The target is a response regulator receiver domain-containing protein from Reichenbachiella: MLRKALIVDDEDDIGLMVSRILTKEGLQAEHVNRIAAAKDKVQDGEYQAYLLDLNLPDGTGFDLIPLIRAQSPNARVIVISAHDGVYEMERVAQEKVHTFIKKPFTKSQIIEAIQGLEVQ

The starting binder is an antibody Fv: VH: QITLKESGPTLVKPTQTLTLTCTVSGFSITNALIHWIRQPPGKALEWLGVILNDWLISYNAAFMSRLTITKDNSKNQVVLTMNNMDPVDTATYYCARLPGPIVKEAYWGQGTLVTVSS VL: DIQMTQSPSSLSASVGDRVTITCKASQDIDYELAWYQQKPGKAPKLLIYDATSLQTGVPDRFSGSGYGTDFTFTISSLQPEDIATYFCQQLYSMPVTFGQGTKLEIK

Computed backbone of the complex, before any changes:
Amino acid sequence: MLRKALIVDDEDDIGLMVSRILTKEGLQAEHVNRIAAAKDKVQDGEYQAYLLDLNLPDGTGFDLIPLIRAQSPNARVIVISAHDGVYEMERVAQEKVHTFIKKPFTKSQIIEAIQGLEVQ
Amino acid sequence: QITLKESGPTLVKPTQTLTLTCTVSGFSITNALIHWIRQPPGKALEWLGVILNDWLISYNAAFMSRLTITKDNSKNQVVLTMNNMDPVDTATYYCARLPGPIVKEAYWGQGTLVTVSS
Amino acid sequence: DIQMTQSPSSLSASVGDRVTITCKASQDIDYELAWYQQKPGKAPKLLIYDATSLQTGVPDRFSGSGYGTDFTFTISSLQPEDIATYFCQQLYSMPVTFGQGTKLEIK
């Protein structure tokens, strides 16, 4: 059974790139481009990892984290964002985000972020 | 009782590497920002950098070429490494939690004076 | 980088006087300003966070006001134990920056 990941990023090129990296690492990757679509995926499925952009057309990716935690308290949340200001750093700490990856990113940063992710 | 305590050498020769350890008790650093700040004698505080984890570290641009901050969650410790020390780097070094947009508290270590001289 | 310009740099006042210190931010920092007291040889002590909120255990003769770029710290009735350097800190954005300090002395 493959590890599952949900990618939430409004830039389709980024979503495709991350999906290809994760698939090559043996994950089943799904991409959505807005919070509304992400909420449907969180309700309908269980993912071992969530890769979230913060600036989405319908709000902030941070708003997804409480919903993810309600469904899967120990889910791995990874943030990928162009912004790493103080608010983002403190919010990452508050929400217990596993990894913050600043855009632009490297393949190795994505691969390192999913290290040790358990099957199932 | 929350405490932060800086430990390491108090005398360093020019060009040597400084390593300071911040030992935290009373809360877990796993999901906490820990800052390093220094104060040259008689001068204003200078922010050096902050770490949340291995992937989320920010450095003051003035120091970033010779500064490394690392974290050991299992020991509840944060480590500052500063290369190529110079007499102008003589200062009291602090680790701290600082108030910001979300965090509304401050905890400072007592500080450790590091003197850089021949 | 956000510069914090503090004034005055030093101040001498009598016990019982009202003391006022200002910090001006080089750009809008909302309420994200803290005031510290630092005595010689000691770590800074937080007095006020979010510009106006008094930290637990701090006497109510200390207060802060302001929003945006102009901030004021006040001691309503100066006490002998208030001899210290006072400075502001912003953490609205990185790098963290501090005011240069106001050295307060008793006449």

The site runs from a loop at His83 through a helix, Val86 to Gln94, and another loop into a strand, Thr99 to Lys102. Binder residues are marked VH or VL and numbered sequentially along each chain; unmarked residues are the target's. All structures and outcomes here are computed, with no experiment behind them. Each design is made from, and compared with, the best so far, called the template.

## Design 1

Problem: VH Leu33 touches Met89 and Glu90, the VH Val103 backbone hydrogen-bonds to Glu90, and Val86 meets VL Leu91 and, faintly, VL Tyr92. What follows from VH Leu33Tyr + VH Val103Ala + VL Leu91Pro + VL Tyr92Ala?

Solution: The design ranks far lower. The model cannot place it reliably, so no contacts explain the loss.

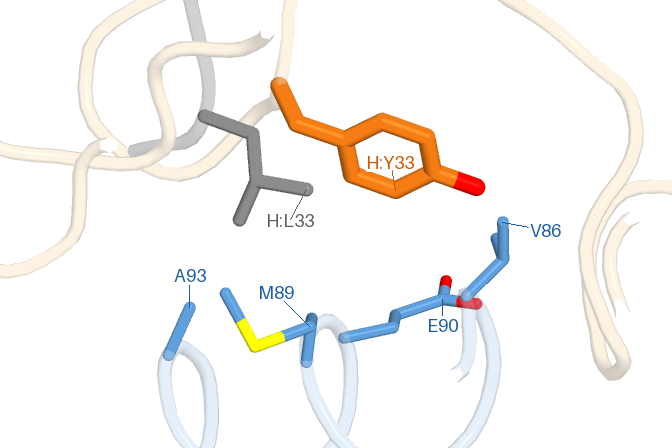
VH Leu33Tyr, old side chain gray and new orange, with the target's Val86, Met89, Glu90 and Ala93 in blue. Each close-up shows one of several predicted models, with close polar atoms joined by dashes; some don't hold up in repeat predictions, and the text doesn't count them.

## Design 2

Problem: VH Leu98 grazes Glu90, VH Val103 bonds to it, and VL Leu91 rests on Val86. How does VH Leu98His + VH Val103Ile + VL Leu91Asn fare?

Solution: It is inferior by the score. VL Asn91 gains a backbone bond with Val86, which VH His98 brushes, but VH Ile103 bonds to Gln94 instead of Glu90. Leaving the glutamate may be the cost.

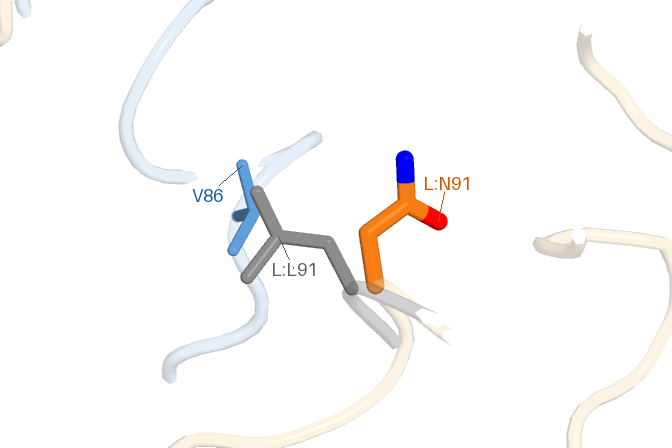
VL Leu91Asn beside Val86, with the old binder laid onto the new pose.

## Design 3

Problem: VH Asn31 touches Lys96, VH Leu33 meets Met89 and Glu90, and VH Ile102 lies against Tyr87 and Arg91 while bonding to Glu90. What does VH Asn31Asp + VH Leu33Met + VH Ile102Arg do?

Solution: The predicted effect is negative. VH Asp31 forms a salt bridge with Lys96 and VH Met33 keeps leucine's partners, but VH Arg102 turns to Gln94. The new charge pair probably cannot repay the lost helix contacts.

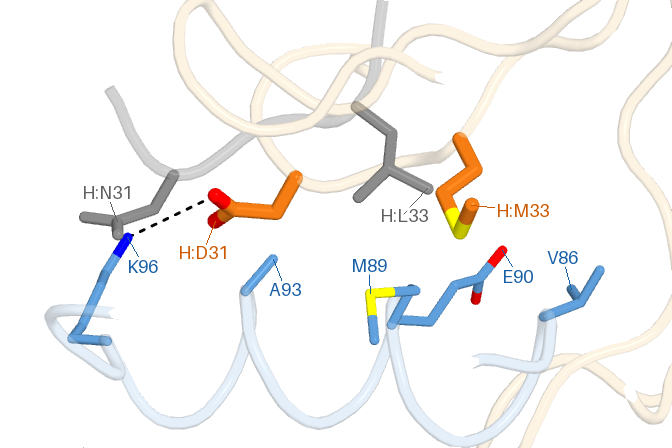
VH Leu33Met + VH Asn31Asp near Met89, Glu90 and Lys96.

## Design 4

Problem: VH Trp55 covers His98, Thr99 and Glu112, VH Ser58 has no lasting partner, VH Pro101 touches Val86 and Tyr87, and VH Val103 bonds to Glu90. Where does VH Trp55Asn + VH Ser58Arg + VH Pro101Ala + VH Val103Ile rank?

Solution: It ranks higher and becomes the template. VH Arg58 reaches Met89, forms a salt bridge with Asp84 and bonds to the Phe100 backbone. Backbone bonds also join VH Asn55 to Thr99 and VL Met94 to Asp84. VH Ala101, which has the amide hydrogen proline lacks, joins VH Ile103 in bonding to Glu90. These polar links plausibly explain the gain, though no edit is isolated.

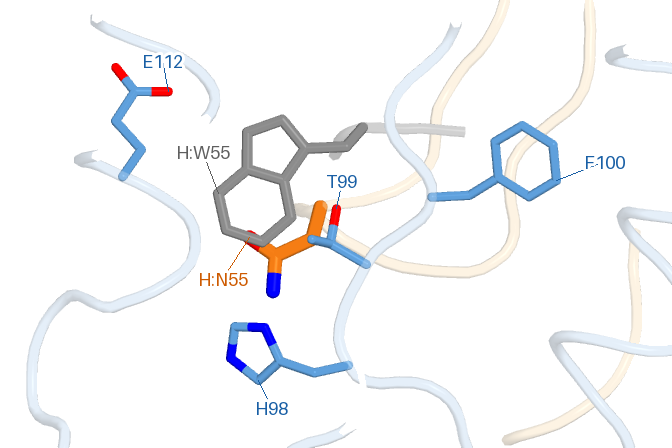
VH Trp55Asn with His98, Thr99, Phe100 and Glu112.

## Design 5

Problem: VL Glu32 touches Tyr87 near the like-charged Glu88, VL Tyr92 bonds to His83, and VL Ser93 skims Asp84 and Gly85. What comes of VL Glu32Gly + VL Tyr92Lys + VL Ser93Arg?

Solution: By the model, this design is far less likely to bind. VL Arg93 takes over His83, but VL Gly32 and VL Lys92 hardly reach the target, and bonds to Asp84, Thr99 and Phe100 disappear. These losses seem to outweigh any relief of repulsion.

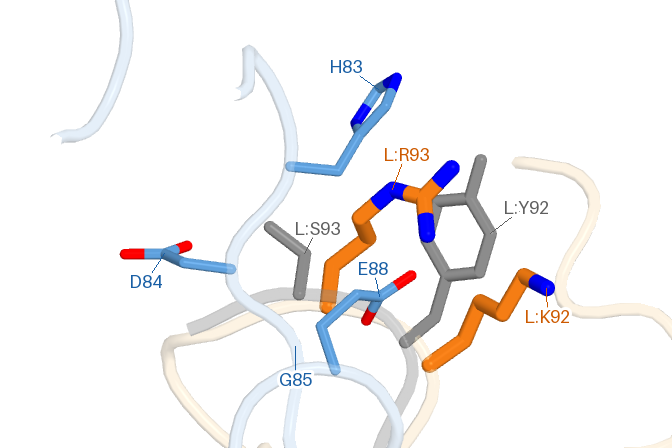
VL Tyr92Lys + VL Ser93Arg near His83, Asp84, Gly85 and Glu88.

## Design 6

Problem: VH Asn55 bonds to Thr99, VH Gly100 grazes Tyr87 and Glu90, and VH Ile102 engages Glu90, Arg91 and Gln94. How does VH Asn55Thr + VH Gly100Phe + VH Ile102Asp compare?

Solution: It is expected to be a weaker binder. VH Phe100 settles against Tyr87 and Glu90, but VH Thr55 and VH Asp102 make only faint contact. Glu90 gains a salt bridge with VH Arg97 yet loses its bonds to the loop's backbone, perhaps repelled by the aspartate.

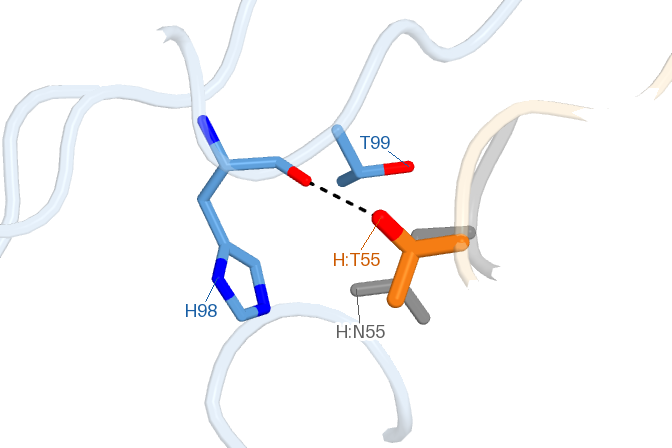
VH Asn55Thr beside His98 and Thr99.

## Design 7

Problem: VH Asn55 bonds to Thr99, VH Arg58 links Asp84 and Phe100, and VH Ala101 and VL Glu32 touch Tyr87. What happens with VH Asn55Phe + VH Arg58Ala + VH Ala101Lys + VL Glu32Tyr?

Solution: The result is far inferior by the score. VH Phe55 meets His98, and VH Lys101 and VL Tyr32 stay on Tyr87, but VH Ala58 reaches nothing steadily. Losing both the arginine's links and the backbone bonds to Glu90 is the likely cause.

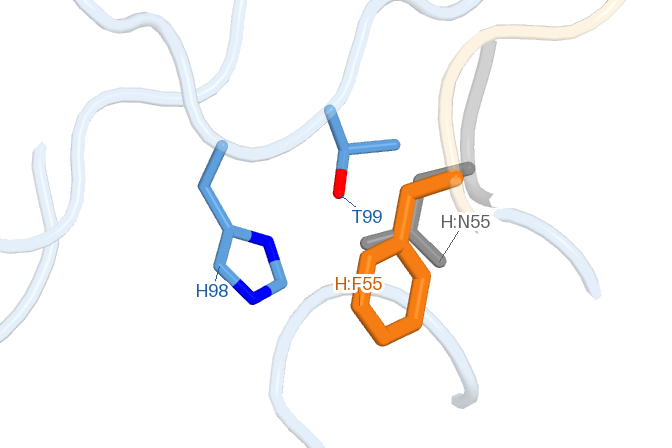
VH Asn55Phe beside His98 and Thr99.

## Design 8

Problem: VL Tyr92 lies against His83 and bonds to it through its own backbone. What does VL Tyr92His do alone?

Solution: The predicted effect is about neutral, and the template stays. Histidine keeps both contacts, suggesting that either flat ring serves.

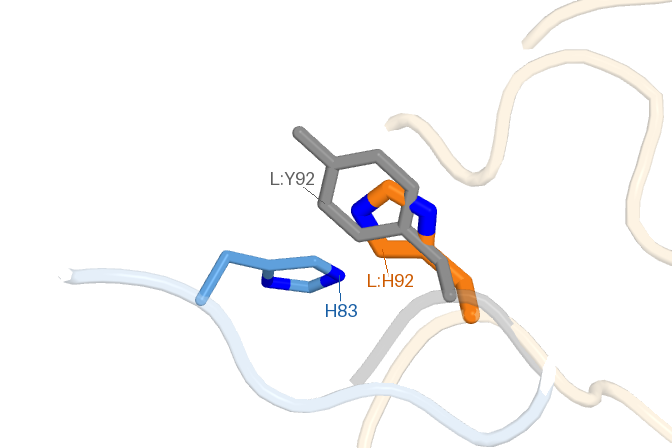
VL Tyr92His next to His83.

## Design 9

Problem: VH Gly100 and VH Ala101 sit by Tyr87 and Glu90, VL Asp50 bonds to Tyr87, and VL Met94 engages Asp84, Val86 and Met89. Where does VH Gly100Phe + VH Ala101Val + VL Asp50Met + VL Met94His land?

Solution: It ranks lower, and the binder shifts. VH Phe100 spreads over the helix, but VH Val101 and VL Met50 lose touch, and VL His94 retains only Val86. Added bulk may displace the binder, which also loses bonds to Glu90, Thr99 and Phe100.

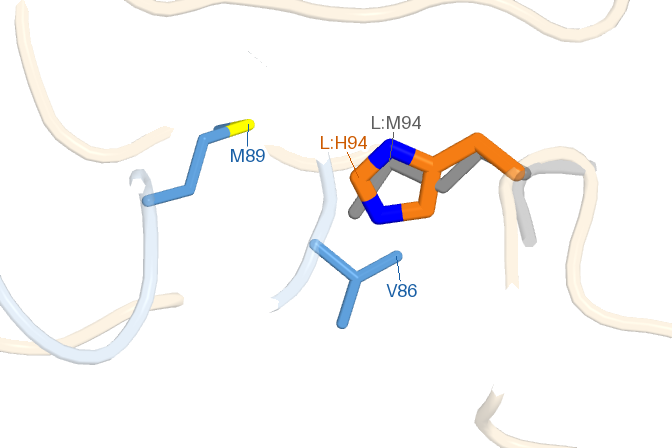
VL Met94His near Val86 and Met89, with the old binder laid onto the new pose.

## Design 10

Problem: VL Tyr92 still rests on His83 and bonds to it. What about VL Tyr92Leu?

Solution: Binding is less likely, by the model. Leucine still touches His83, but its backbone bond moves to Gly85, and VL Met94 changes how it bonds to Asp84. A ring may hold this loop in position better than a branched chain does.

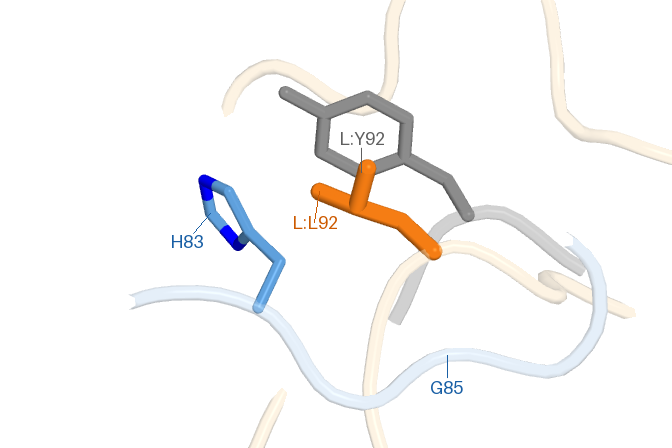
VL Tyr92Leu with His83 and Gly85.

## Design 11

Problem: Only light contacts join VH Arg97 to Gln94, VH Gly100 to Tyr87 and Glu90, and VL Ser93 to Asp84 and Gly85. What is the effect of VH Arg97Asn + VH Gly100Gln + VL Ser93Gly?

Solution: The predicted effect is strongly negative. No dependable complex emerges, so contacts cannot say why; these residues may help shape their loops.

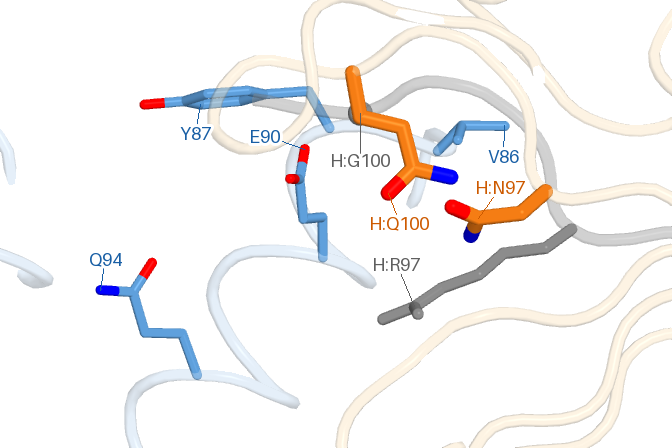
VH Gly100Gln + VH Arg97Asn with Val86, Tyr87, Glu90 and Gln94.

## Design 12

Problem: VH Leu56 makes hydrophobic contact with Met89 and Phe100. How does VH Leu56Asn fare?

Solution: It is expected to be a stronger binder and becomes the template. Asparagine hydrogen-bonds to the backbone of His98 and Phe100, although VH Asn55 releases Thr99. An amide can both donate and accept, which probably suits this strand's exposed backbone.

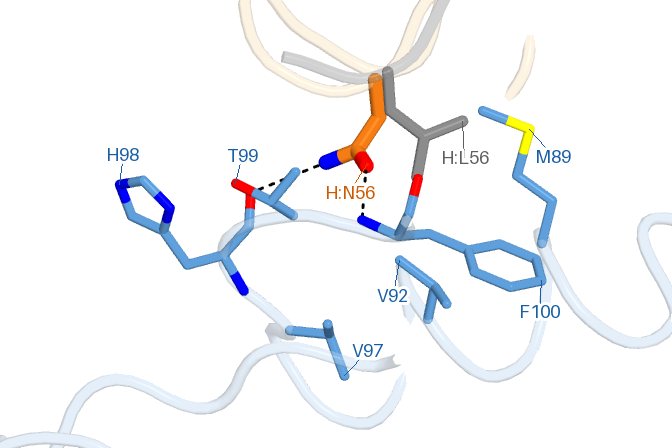
VH Leu56Asn near Met89, His98, Thr99 and Phe100.

## Design 13

Problem: VH Ala32, VH Asp54 and VL Gln55 make no persistent contact with the target. What follows from VH Ala32Val + VH Asp54Pro + VL Gln55Ala?

Solution: The design is superior by the score, and all three edits enter the template. The new residues also stay off the target, while VH Asn56 now leans on Thr99. Proline might stiffen that loop, but the contacts explain little and single out no edit.

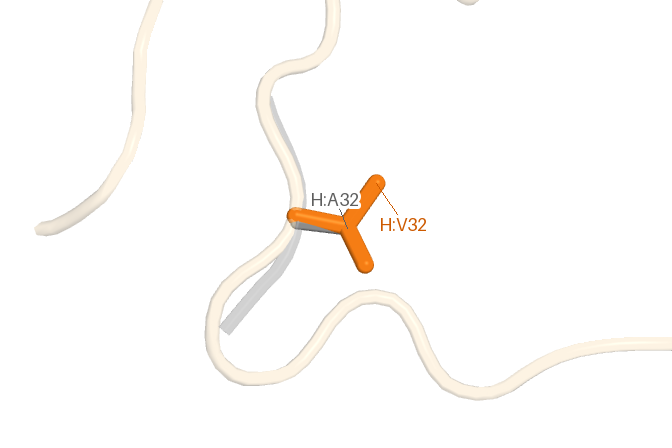
VH Ala32Val, with no target residue close enough to draw.

## Design 14

Problem: VH Ile102 bonds to Glu90 through its backbone and touches Glu90, Arg91 and Gln94. What does VH Ile102Thr change?

Solution: It ranks about level, so the template keeps isoleucine. Threonine preserves the Glu90 bond and adds one to Gln94, apparently offsetting the lost packing.

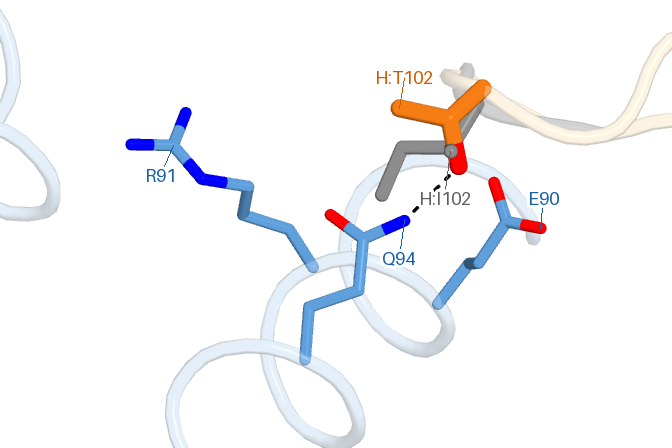
VH Ile102Thr with Glu90, Arg91 and Gln94.

## Design 15

Problem: VH Leu33 sits against Met89 and Glu90. How does VH Leu33Phe compare?

Solution: A far weaker binder is expected. The ring touches Met89, Val92 and Ala93 but leaves Glu90, while packing is lost between VH His35 and Val86 and between VH Arg58 and Asp84. Phenylalanine is probably too bulky here.

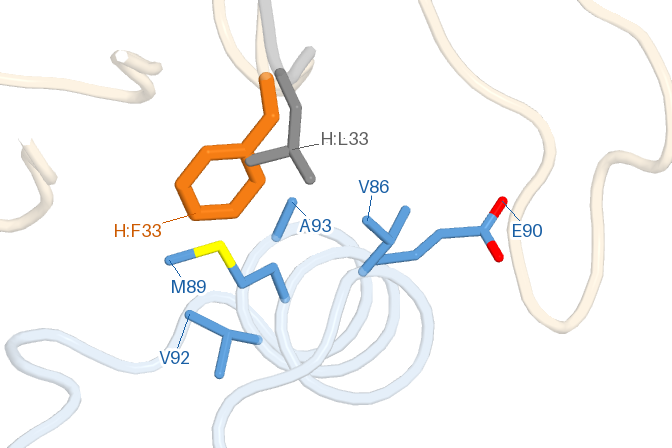
VH Leu33Phe among Val86, Met89, Glu90, Val92 and Ala93.

## What the predictions favor

Design 13 is the best overall and ranks far higher than the start. It carries VH Ala32Val + VH Asp54Pro + VH Trp55Asn + VH Leu56Asn + VH Ser58Arg + VH Pro101Ala + VH Val103Ile + VL Gln55Ala.

Its sequence is: VH: QITLKESGPTLVKPTQTLTLTCTVSGFSITNVLIHWIRQPPGKALEWLGVILNPNNIRYNAAFMSRLTITKDNSKNQVVLTMNNMDPVDTATYYCARLPGAIIKEAYWGQGTLVTVSS VL: DIQMTQSPSSLSASVGDRVTITCKASQDIDYELAWYQQKPGKAPKLLIYDATSLATGVPDRFSGSGYGTDFTFTISSLQPEDIATYFCQQLYSMPVTFGQGTKLEIK

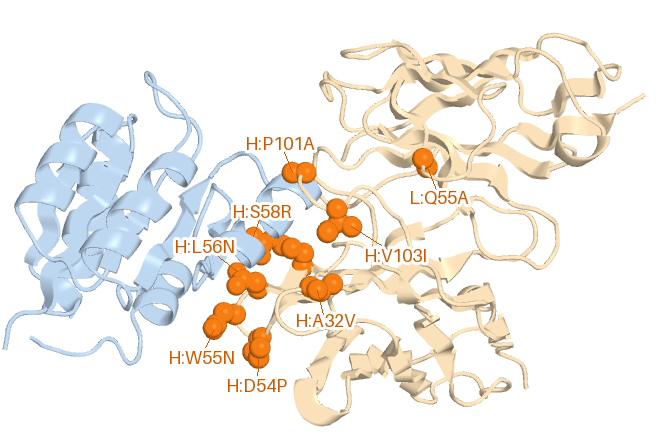
The final complex, target pale blue and binder pale orange, with side chains that differ from the start as orange spheres.

At the strand, the predictions favor polar side chains that reach the target's backbone: asparagine at VH 56 and, on evidence from combined edits, arginine at VH 58, which also pairs with Asp84. At the helix, they favor backbone bonds from VH 101 to 103 onto Glu90, with alanine at VH 101 and isoleucine or threonine at VH 102. Hydrophobic VH Leu33, VL Leu91 and VL Met94 cover Val86 and Met89, and His83 suits a ring, tyrosine or histidine, at VL 92.

The predictions argue most directly against phenylalanine at VH 33 and leucine at VL 92. Charged residues at VH 102 and replacements for VH Gly100 also look unfavorable, though they appear only alongside other edits.